# Fitting a nanobody to a surface of aromatic rings and charged loops

An exposed aromatic ring is best covered by something nonpolar, whereas a charged or polar group needs a partner to replace any water it loses. The site considered here, on a DUF3368 domain-containing protein from Thermoanaerobacteraceae, posed both problems: phenylalanines on a helix lay beside a loop and a strand carrying lysine, aspartate and asparagine.

Target sequence: MRKVVANSTPLIILSNINKIKILEQLYGTIYVPFGVFEEVNFAGDFKNYDFIKIVNIKNKEAKQFFPVSLHKGEIEVMILAKEINADLCIIDDYLARKHAKNLGLTVTGTLGVLIKSTENCTMKS

Starting nanobody: QVQLQESGGGLVQAGGSLRLSCAVSGITVSTNYMYWYRQAPGKQRELVAIIDRDGDTAYADSAKGRFTISRDNTKNTVYLQMDNLKPEDTAVYYCNASDGSSDYWGQGTQVTVSS

In silico complex, binder last:
Amino acid sequence: MRKVVANSTPLIILSNINKIKILEQLYGTIYVPFGVFEEVNFAGDFKNYDFIKIVNIKNKEAKQFFPVSLHKGEIEVMILAKEINADLCIIDDYLARKHAKNLGLTVTGTLGVLIKSTENCTMKS
Amino acid sequence: QVQLQESGGGLVQAGGSLRLSCAVSGITVSTNYMYWYRQAPGKQRELVAIIDRDGDTAYADSAKGRFTISRDNTKNTVYLQMDNLKPEDTAVYYCNASDGSSDYWGQGTQVTVSS
């Protein structure tokens, strides 16, 4: 099973355009750090999607090694991705993507998700 | 009719413990995501703990290591065990559930931690 970790911005954008279910169709379960879930909880009903699994990171001490310019949610995405050996991180912010790539993580953004959905699915709304 | 009823709040000295209960009717606690939130005076409501359908749990940083969410499926009840309480934990605690179309909230139970 693929292990995919998502940041808050992709979740918010996909929800706002009624395309959040594409994540389930493409990847199955989406792992979301608690810090990311806190952010998106104010933006919508993400707690109602069975394919979104909310988890705590274990290595909280690793946060101190990340640049102060990164948000808590972005830091938790990268820590969680390393902890679970994630196959993919869905991150939109340029600096966060650059840092994730420097950590050896595979990264896509919201546009990459949407493009992949059109390549793998003939049903589009 | 979905109803959530919190109980177990009260006044406790710092370092003490409380166990909150949330009795649920109209939905099943084992097939839904169940949540504890809290709201201190002058602050926004914040998420404290989650228990998902698989029984996996997650906690806010302020609660991790001190609070434990659990459930009893035969009583259709969710619990929050709060240990090593601090004055900063003083708040109204709310039980919350979602069934995919609606959010359901209890009335809340007051927890007051004296120094």
């Amino acid at each position: 099973m693929r292990k995919v970790v998502a940041n808050s911005t992709p979740l918010i954008i996909l929800s706002n355009i009624n395309k959040i279910k594409i994540l389930e169709q493409l990847y199955g379960t989406i792992y979301v750090p608690f810090g990311v879930f806190e952010e998106v909880n104010f933006a919508g009903d993400f707690k109602n999607y069975d394919f979104i699994k909310i988890v705590n990171i274990k290595n909280k001490e690793a946060k101190q090694f990340f640049p102060v310019s990164l948000h808590k949610g972005e830091i938790e995405v990268m820590i969680l991705a390393k902890e679970i050996n994630a196959d993919l991180c869905i991150i939109d912010d340029y600096l966060a993507r650059k840092h994730a790539k420097n950590l050896g993580l595979t990264v896509t953004g919201t546009l990459g998700v949407l493009i992949k959905s059109t390549e793998n699915c003939t049903m589009k709304s | 009719q979905v109803q959530l009823q919190e109980s177990g709040g009260g006044l406790v000295q710092a370092g003490g413990s409380l166990r909150l209960s949330c009795a649920v009717s109209g939905i099943t606690v084992s097939t839904n995501y169940m949540y504890w939130y809290r709201q201190a005076p002058g602050k926004q409501r914040e998420l404290v703990a989650i228990i998902d359908r698989d029984g996996d749990t997650a906690y806010a940083d302020s609660a991790k290591g001190r609070f434990t969410i659990s459930r009893d499926n035969t009583k259709n009840t969710v619990y929050l065990q709060m240990d090593n309480l601090k004055p900063e934990d003083t708040a109204v605690y709310y039980c919350n559930a979602s069934d995919g179309s609606s959010d359901y909230w209890g009335q809340g139970t007051q927890v007051t931690v004296s120094s």

Every structure and binding verdict below came from computation, with no experimental measurement behind it. Numbering is sequential along each chain and follows no antibody scheme, and residues belong to the nanobody unless identified as the target's. Each candidate was built on the best design so far and compared with it.

## CDR1 and CDR2 against the target's helix and loop

The first candidate, Y35A, removed a CDR1 ring that lay against target F37 and K47 and hydrogen-bonded to that lysine's backbone. It was predicted to bind far worse. No reliable pose emerged, but alanine presumably could not fill the space between helix and loop.

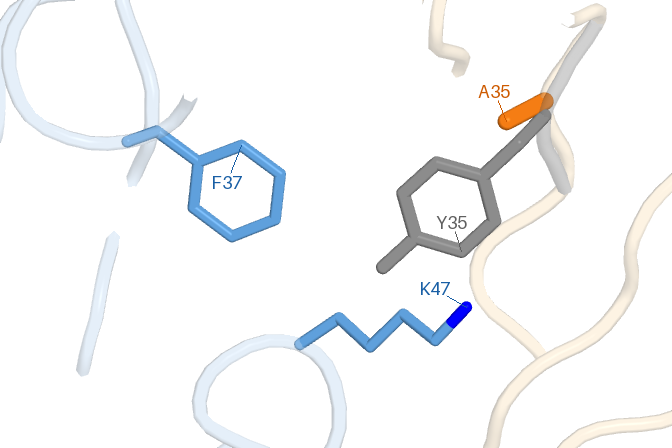
Y35A overlaid on the earlier pose, with the old side chain in gray, the new one in orange and target F37 and K47 in blue. The close-ups each come from a single predicted structure, whose polar contacts are dashed; a bond that most other predictions lack is treated as absent in the text.

In CDR2, R53Q replaced an arginine that rested on target D50 and formed a salt bridge with it. Predicted affinity decreased sharply. The complex could not be modelled with confidence, so the lost charge pair was only a plausible cause.

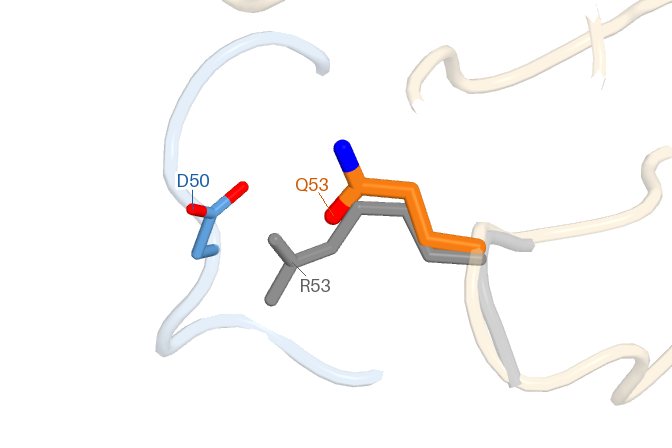
R53Q overlaid on the earlier pose, beside target D50.

Y35Q+R53H changed both positions, the partners of target F37, K47 and D50. The pair was computed to be highly unfavorable, again without a dependable pose. Glutamine lacks a ring and histidine is mostly neutral, so either could have been responsible.

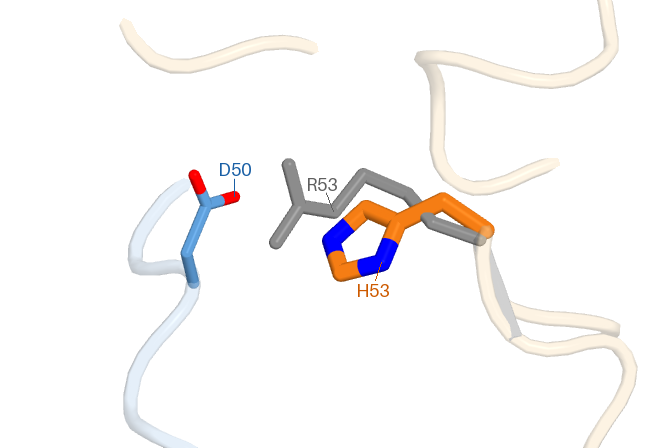
R53H overlaid on the earlier pose, near target D50.

## The CDRs around target N48

S98G+D99F altered CDR3, where S98 hydrogen-bonded to target N48 and D99 had no lasting contact. This candidate was predicted to bind better, and both mutations were carried forward. G98 and F99 only grazed target N48, so the contacts did not explain the gain. Added backbone freedom or the loss of a negative charge may have contributed.

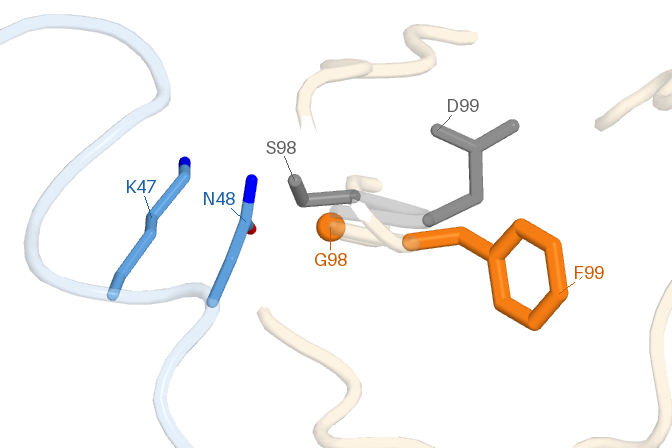
S98G+D99F with target K47 and N48.

Next came D54N+S101G. In CDR2, D54 formed a salt bridge with target K53, while S101 in CDR3 brushed target N48. Predicted affinity increased, and this became the best design so far. N54 had no steady partner, but the backbones of G100 and G101 hydrogen-bonded to target D45, and N32 and Y33 settled against target N48 and K47, respectively. Glycine may have let CDR3 approach more closely, though neither mutation was tested alone.

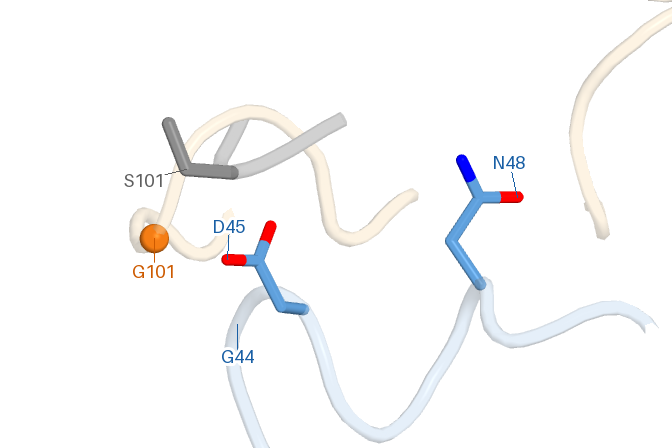
S101G with target G44, D45 and N48.

Y33T shortened a CDR1 residue that lay against target K47, N48 and Y49 and hydrogen-bonded with target N48, Y49 and I52. The mutation was predicted to strengthen binding and was kept. T33 made no lasting contact, N32 left target N48, and Y35 lost its hydrogen bond to the target backbone. However, framework Y37 gained a hydrogen bond to target N41 and packing against target N41 and F42. Removing the ring may have let the nanobody sit better on the helix, which suggests that even a well-connected residue can be dispensable.

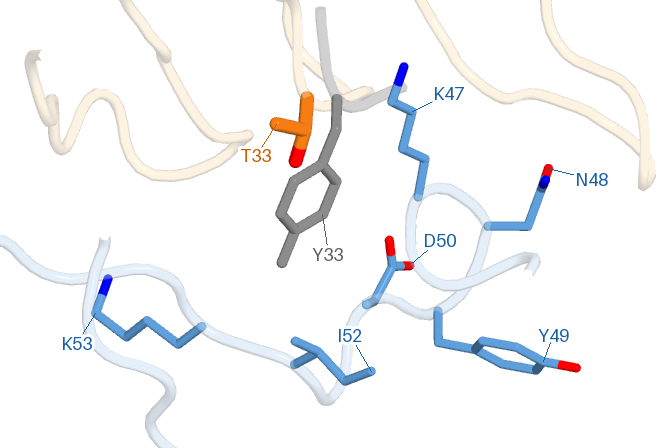
Y33T with target K47, N48, Y49 and I52.

## Side chains around target F37 and K47

Y35M put a flexible chain in place of the ring resting on target F37 and K47. It was expected to hurt binding greatly. Methionine reached both residues, but Y37 lost its hold on target N41 and its packing against target K47. The tyrosine's shape may therefore have helped position its neighbor.

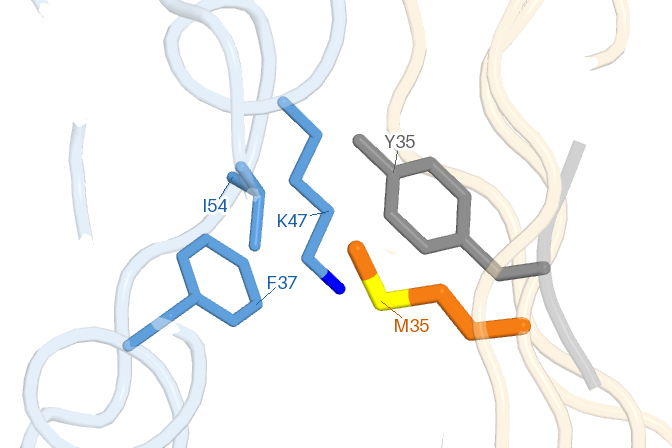
Y35M with target F37, K47 and I54.

Y35F+N96T removed the hydroxyl from that same ring and replaced a CDR3 asparagine hydrogen-bonded to target K47. Predicted affinity decreased steeply. F35 kept the ring's packing, but T96 scarcely reached the lysine, Y37 lost its hydrogen bond to it, and both Y37 and W105 left target F42. Depriving target K47 of polar partners was a likely cost, although the two mutations could not be separated.

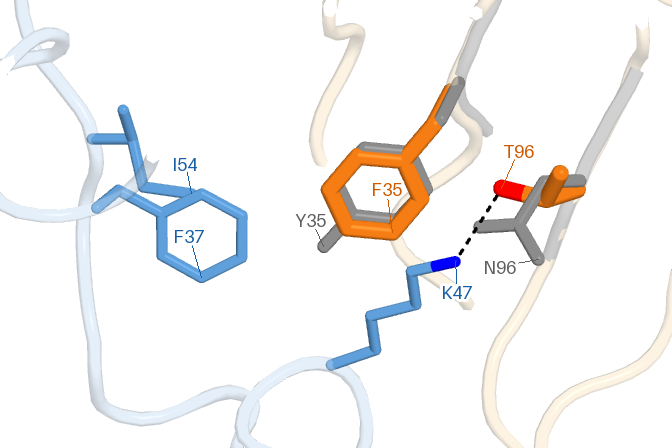
Y35F+N96T with target F37, K47 and I54.

## CDR3 and the nonpolar face of CDR2

G98N+F99R changed a glycine lightly touching target K47 and N48, along with a phenylalanine whose backbone by now hydrogen-bonded to target N48. The candidate was predicted to bind much worse. N98 pressed against both target residues, while positions 99 and 100 lost their backbone bonds to target N48. A side chain at 98 may have held the loop away, but arginine could also have contributed.

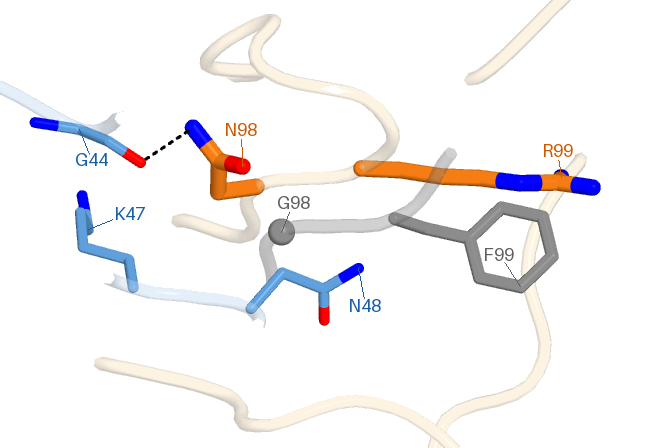
G98N+F99R with target G44, K47 and N48.

In I50N+F99Y, the CDR2 isoleucine had covered target F34 and I54, and F99 had bonded through its backbone to target N48. The combination was computed to be strongly unfavorable. Both new residues made only glancing contact, Y35 left target F37, and Y37 shifted from target N41 toward that ring. A polar amide was probably a poor match for the nonpolar patch, though the share of F99Y was unknown.

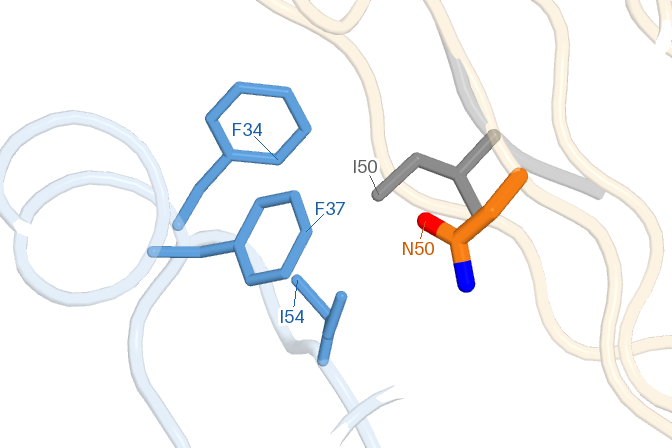
I50N with target F34, F37 and I54.

G98D placed a carboxylate where glycine had skimmed target K47 and N48. It was predicted to weaken binding severely. With no trustworthy pose, the cause remained uncertain, but a nearby lysine was evidently not enough to make an acid useful.

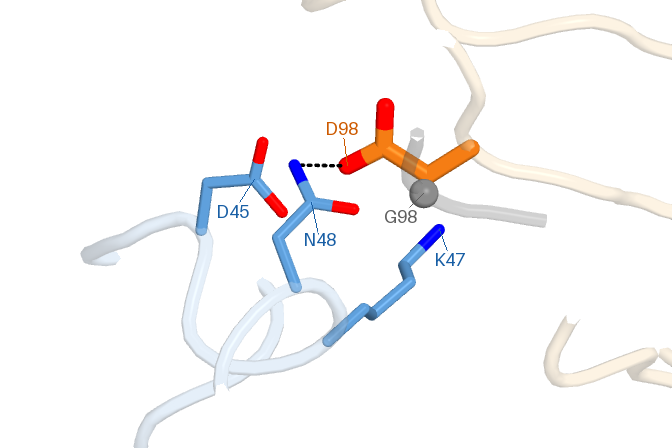
G98D with target D45, K47 and N48.

G98L+S102I added nonpolar bulk at the same glycine and at a serine that brushed target N48. Predicted affinity decreased greatly. L98 lay against target K47 and N48, and I102 found no steady partner. Although I50 and A58 gained packing, Y37 lost target N41 and F42, suggesting that the nanobody had shifted on the helix.

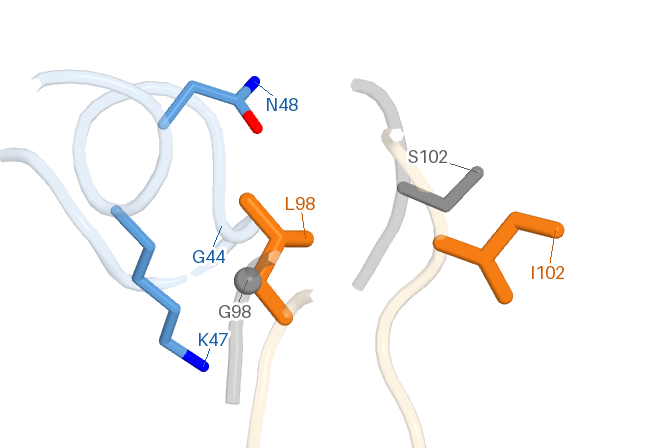
G98L+S102I with target G44, K47 and N48.

Y59D+G98L paired that leucine substitution with a change in CDR2, where the Y59 backbone hydrogen-bonded to target N56. This was expected to hurt considerably. D59 preserved the backbone bond and L98 again met target K47 and N48, while Y37 lost its packing on target N41 and F42. The recurring pattern pointed toward leucine without isolating it.

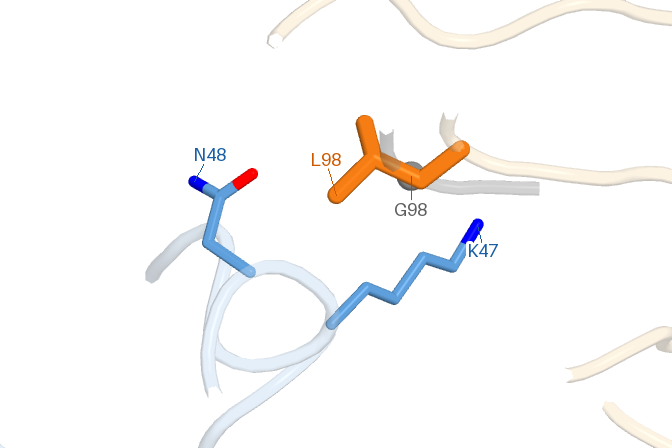
G98L with target K47 and N48.

Y35W+G101T enlarged the ring on target F37 and K47 and replaced a glycine whose backbone bonded to target N48. The candidate was predicted to bind far worse. W35 additionally reached target I54, T101 only grazed target D45 and Y49, and S102 took up a backbone bond to target N48. Y37 lost its hydrogen bonds to target N41 and K47, perhaps displaced by added bulk at either position.

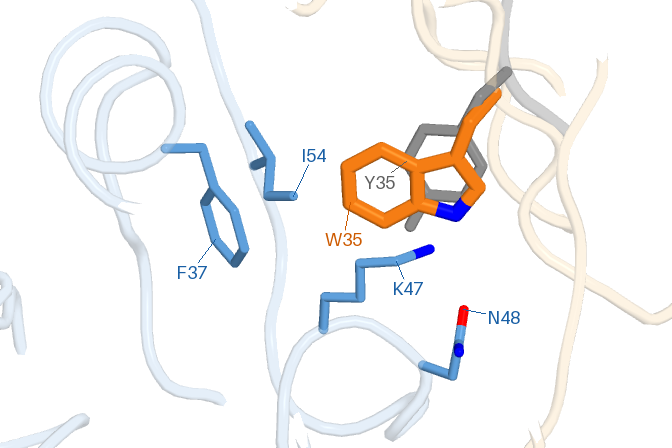
Y35W with target F37, K47, N48 and I54.

## Salt bridges and the neighboring CDR3 backbone

R53K+G98Q exchanged the arginine paired with target D50 and the glycine beside target K47 and N48. Together they were predicted to weaken binding substantially. The new lysine kept the salt bridge, and Q98 packed against the target loop and bonded to its backbone at N48. Meanwhile, F99 lost its bond to that asparagine and Y37 lost packing on the helix, losses that may have outweighed the new contacts.

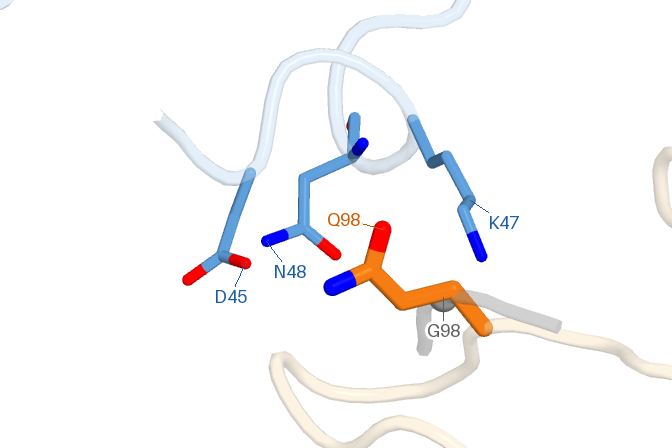
G98Q with target D45, K47 and N48.

D103Y replaced the CDR3 aspartate that formed a salt bridge with target K47. It was computed to be very unfavorable. Tyrosine lay against target F46 and K47 and bonded to the backbone of target F46, but the lysine lost its packing with Y35 and its hydrogen bond with Y37. The ring apparently could not substitute for a countercharge.

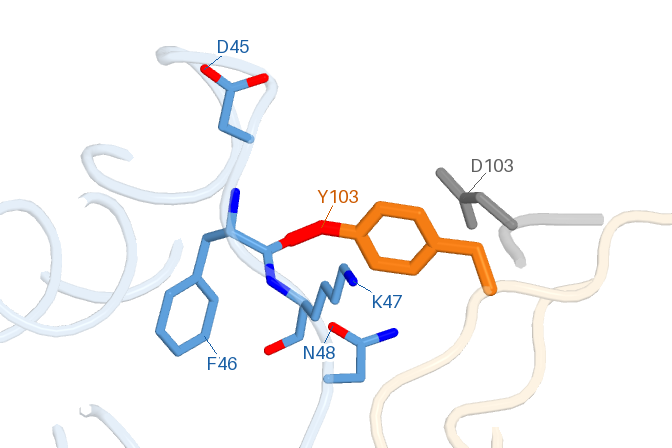
D103Y with target D45, F46, K47 and N48.

D56E+F99N lengthened a CDR2 acid paired with target K53 and changed the residue at 99 whose backbone held target N48. A large decrease in predicted affinity followed. E56 retained the salt bridge, but N99 hardly reached target N48. Y35 left target F37, and Q44 replaced Y37 at target N41. Either mutation might have caused this rearrangement.

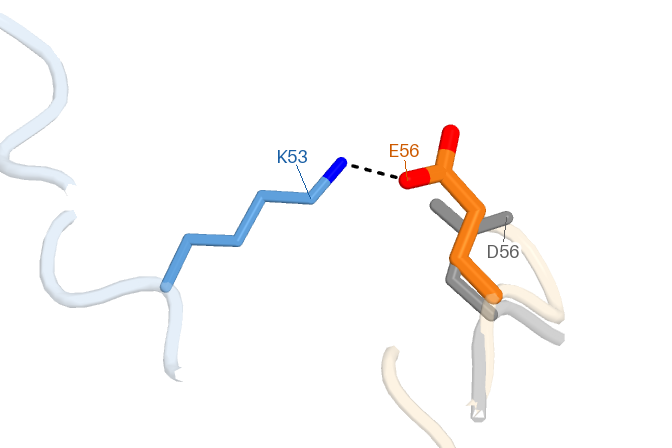
D56E with target K53.

G98L alone replaced the glycine that lightly touched target K47 and N48. It was predicted to bind much worse. Leucine contacted target D45, K47 and N48, while F99 lost its backbone bond and Y37 its packing on target N41 and F42. Leucine was thus sufficient for a large penalty, supporting the inference that bulk here disturbed both the loop and helix contacts.

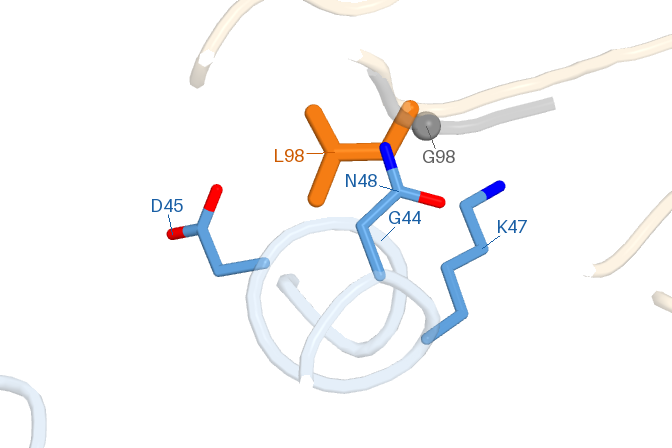
G98L with target G44, D45, K47 and N48.

## The interface as a whole

The best design overall carried Y33T+D54N+S98G+D99F+S101G and was predicted to bind far better than the starting nanobody, with a confidently modelled interface.

Final sequence: QVQLQESGGGLVQAGGSLRLSCAVSGITVSTNTMYWYRQAPGKQRELVAIIDRNGDTAYADSAKGRFTISRDNTKNTVYLQMDNLKPEDTAVYYCNAGFGGSDYWGQGTQVTVSS

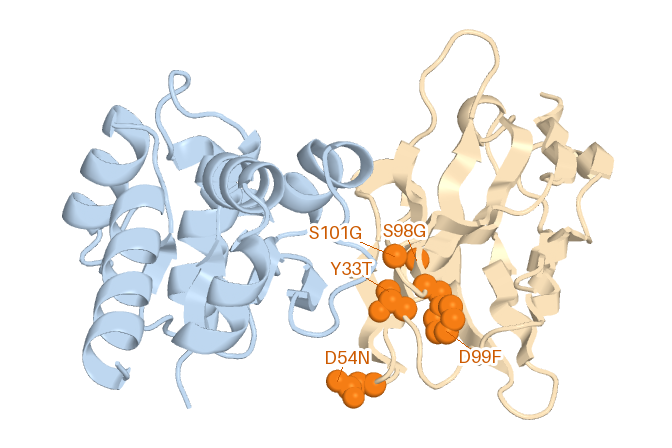
The final complex, with the target in pale blue, the nanobody in pale orange and the side chains that differ from the start as orange spheres.

The predictions favored nonpolar cover for target F34, F37 and I54, supplied by Y35, L47, I50, A58 and A60, with Y37 and W105 reaching target F42. Tyrosine was preferred at 35 over every alternative tried, although only alanine and methionine were tested alone. Y37 was never mutated, but its contacts with target N41 and F42 repeatedly eroded in poorer candidates. Target charges were best left with partners: D103 and the N96 amide for target K47, R53 for target D50, and D52 and D56 for target K53, where the additional acid at 54 could be spared.

Around target N48, the predictions favored small residues and backbone hydrogen bonds, with threonine at 33 and glycines at 98 and 101 flanking F99 and G100. They argued against bulk or an acid at 98, reshaping position 35, removing the charge at 53 or 103 and, less certainly, a polar residue at 50. Above all, they favored designs that held the target's helix and loop together over those that gained a local contact at the expense of either.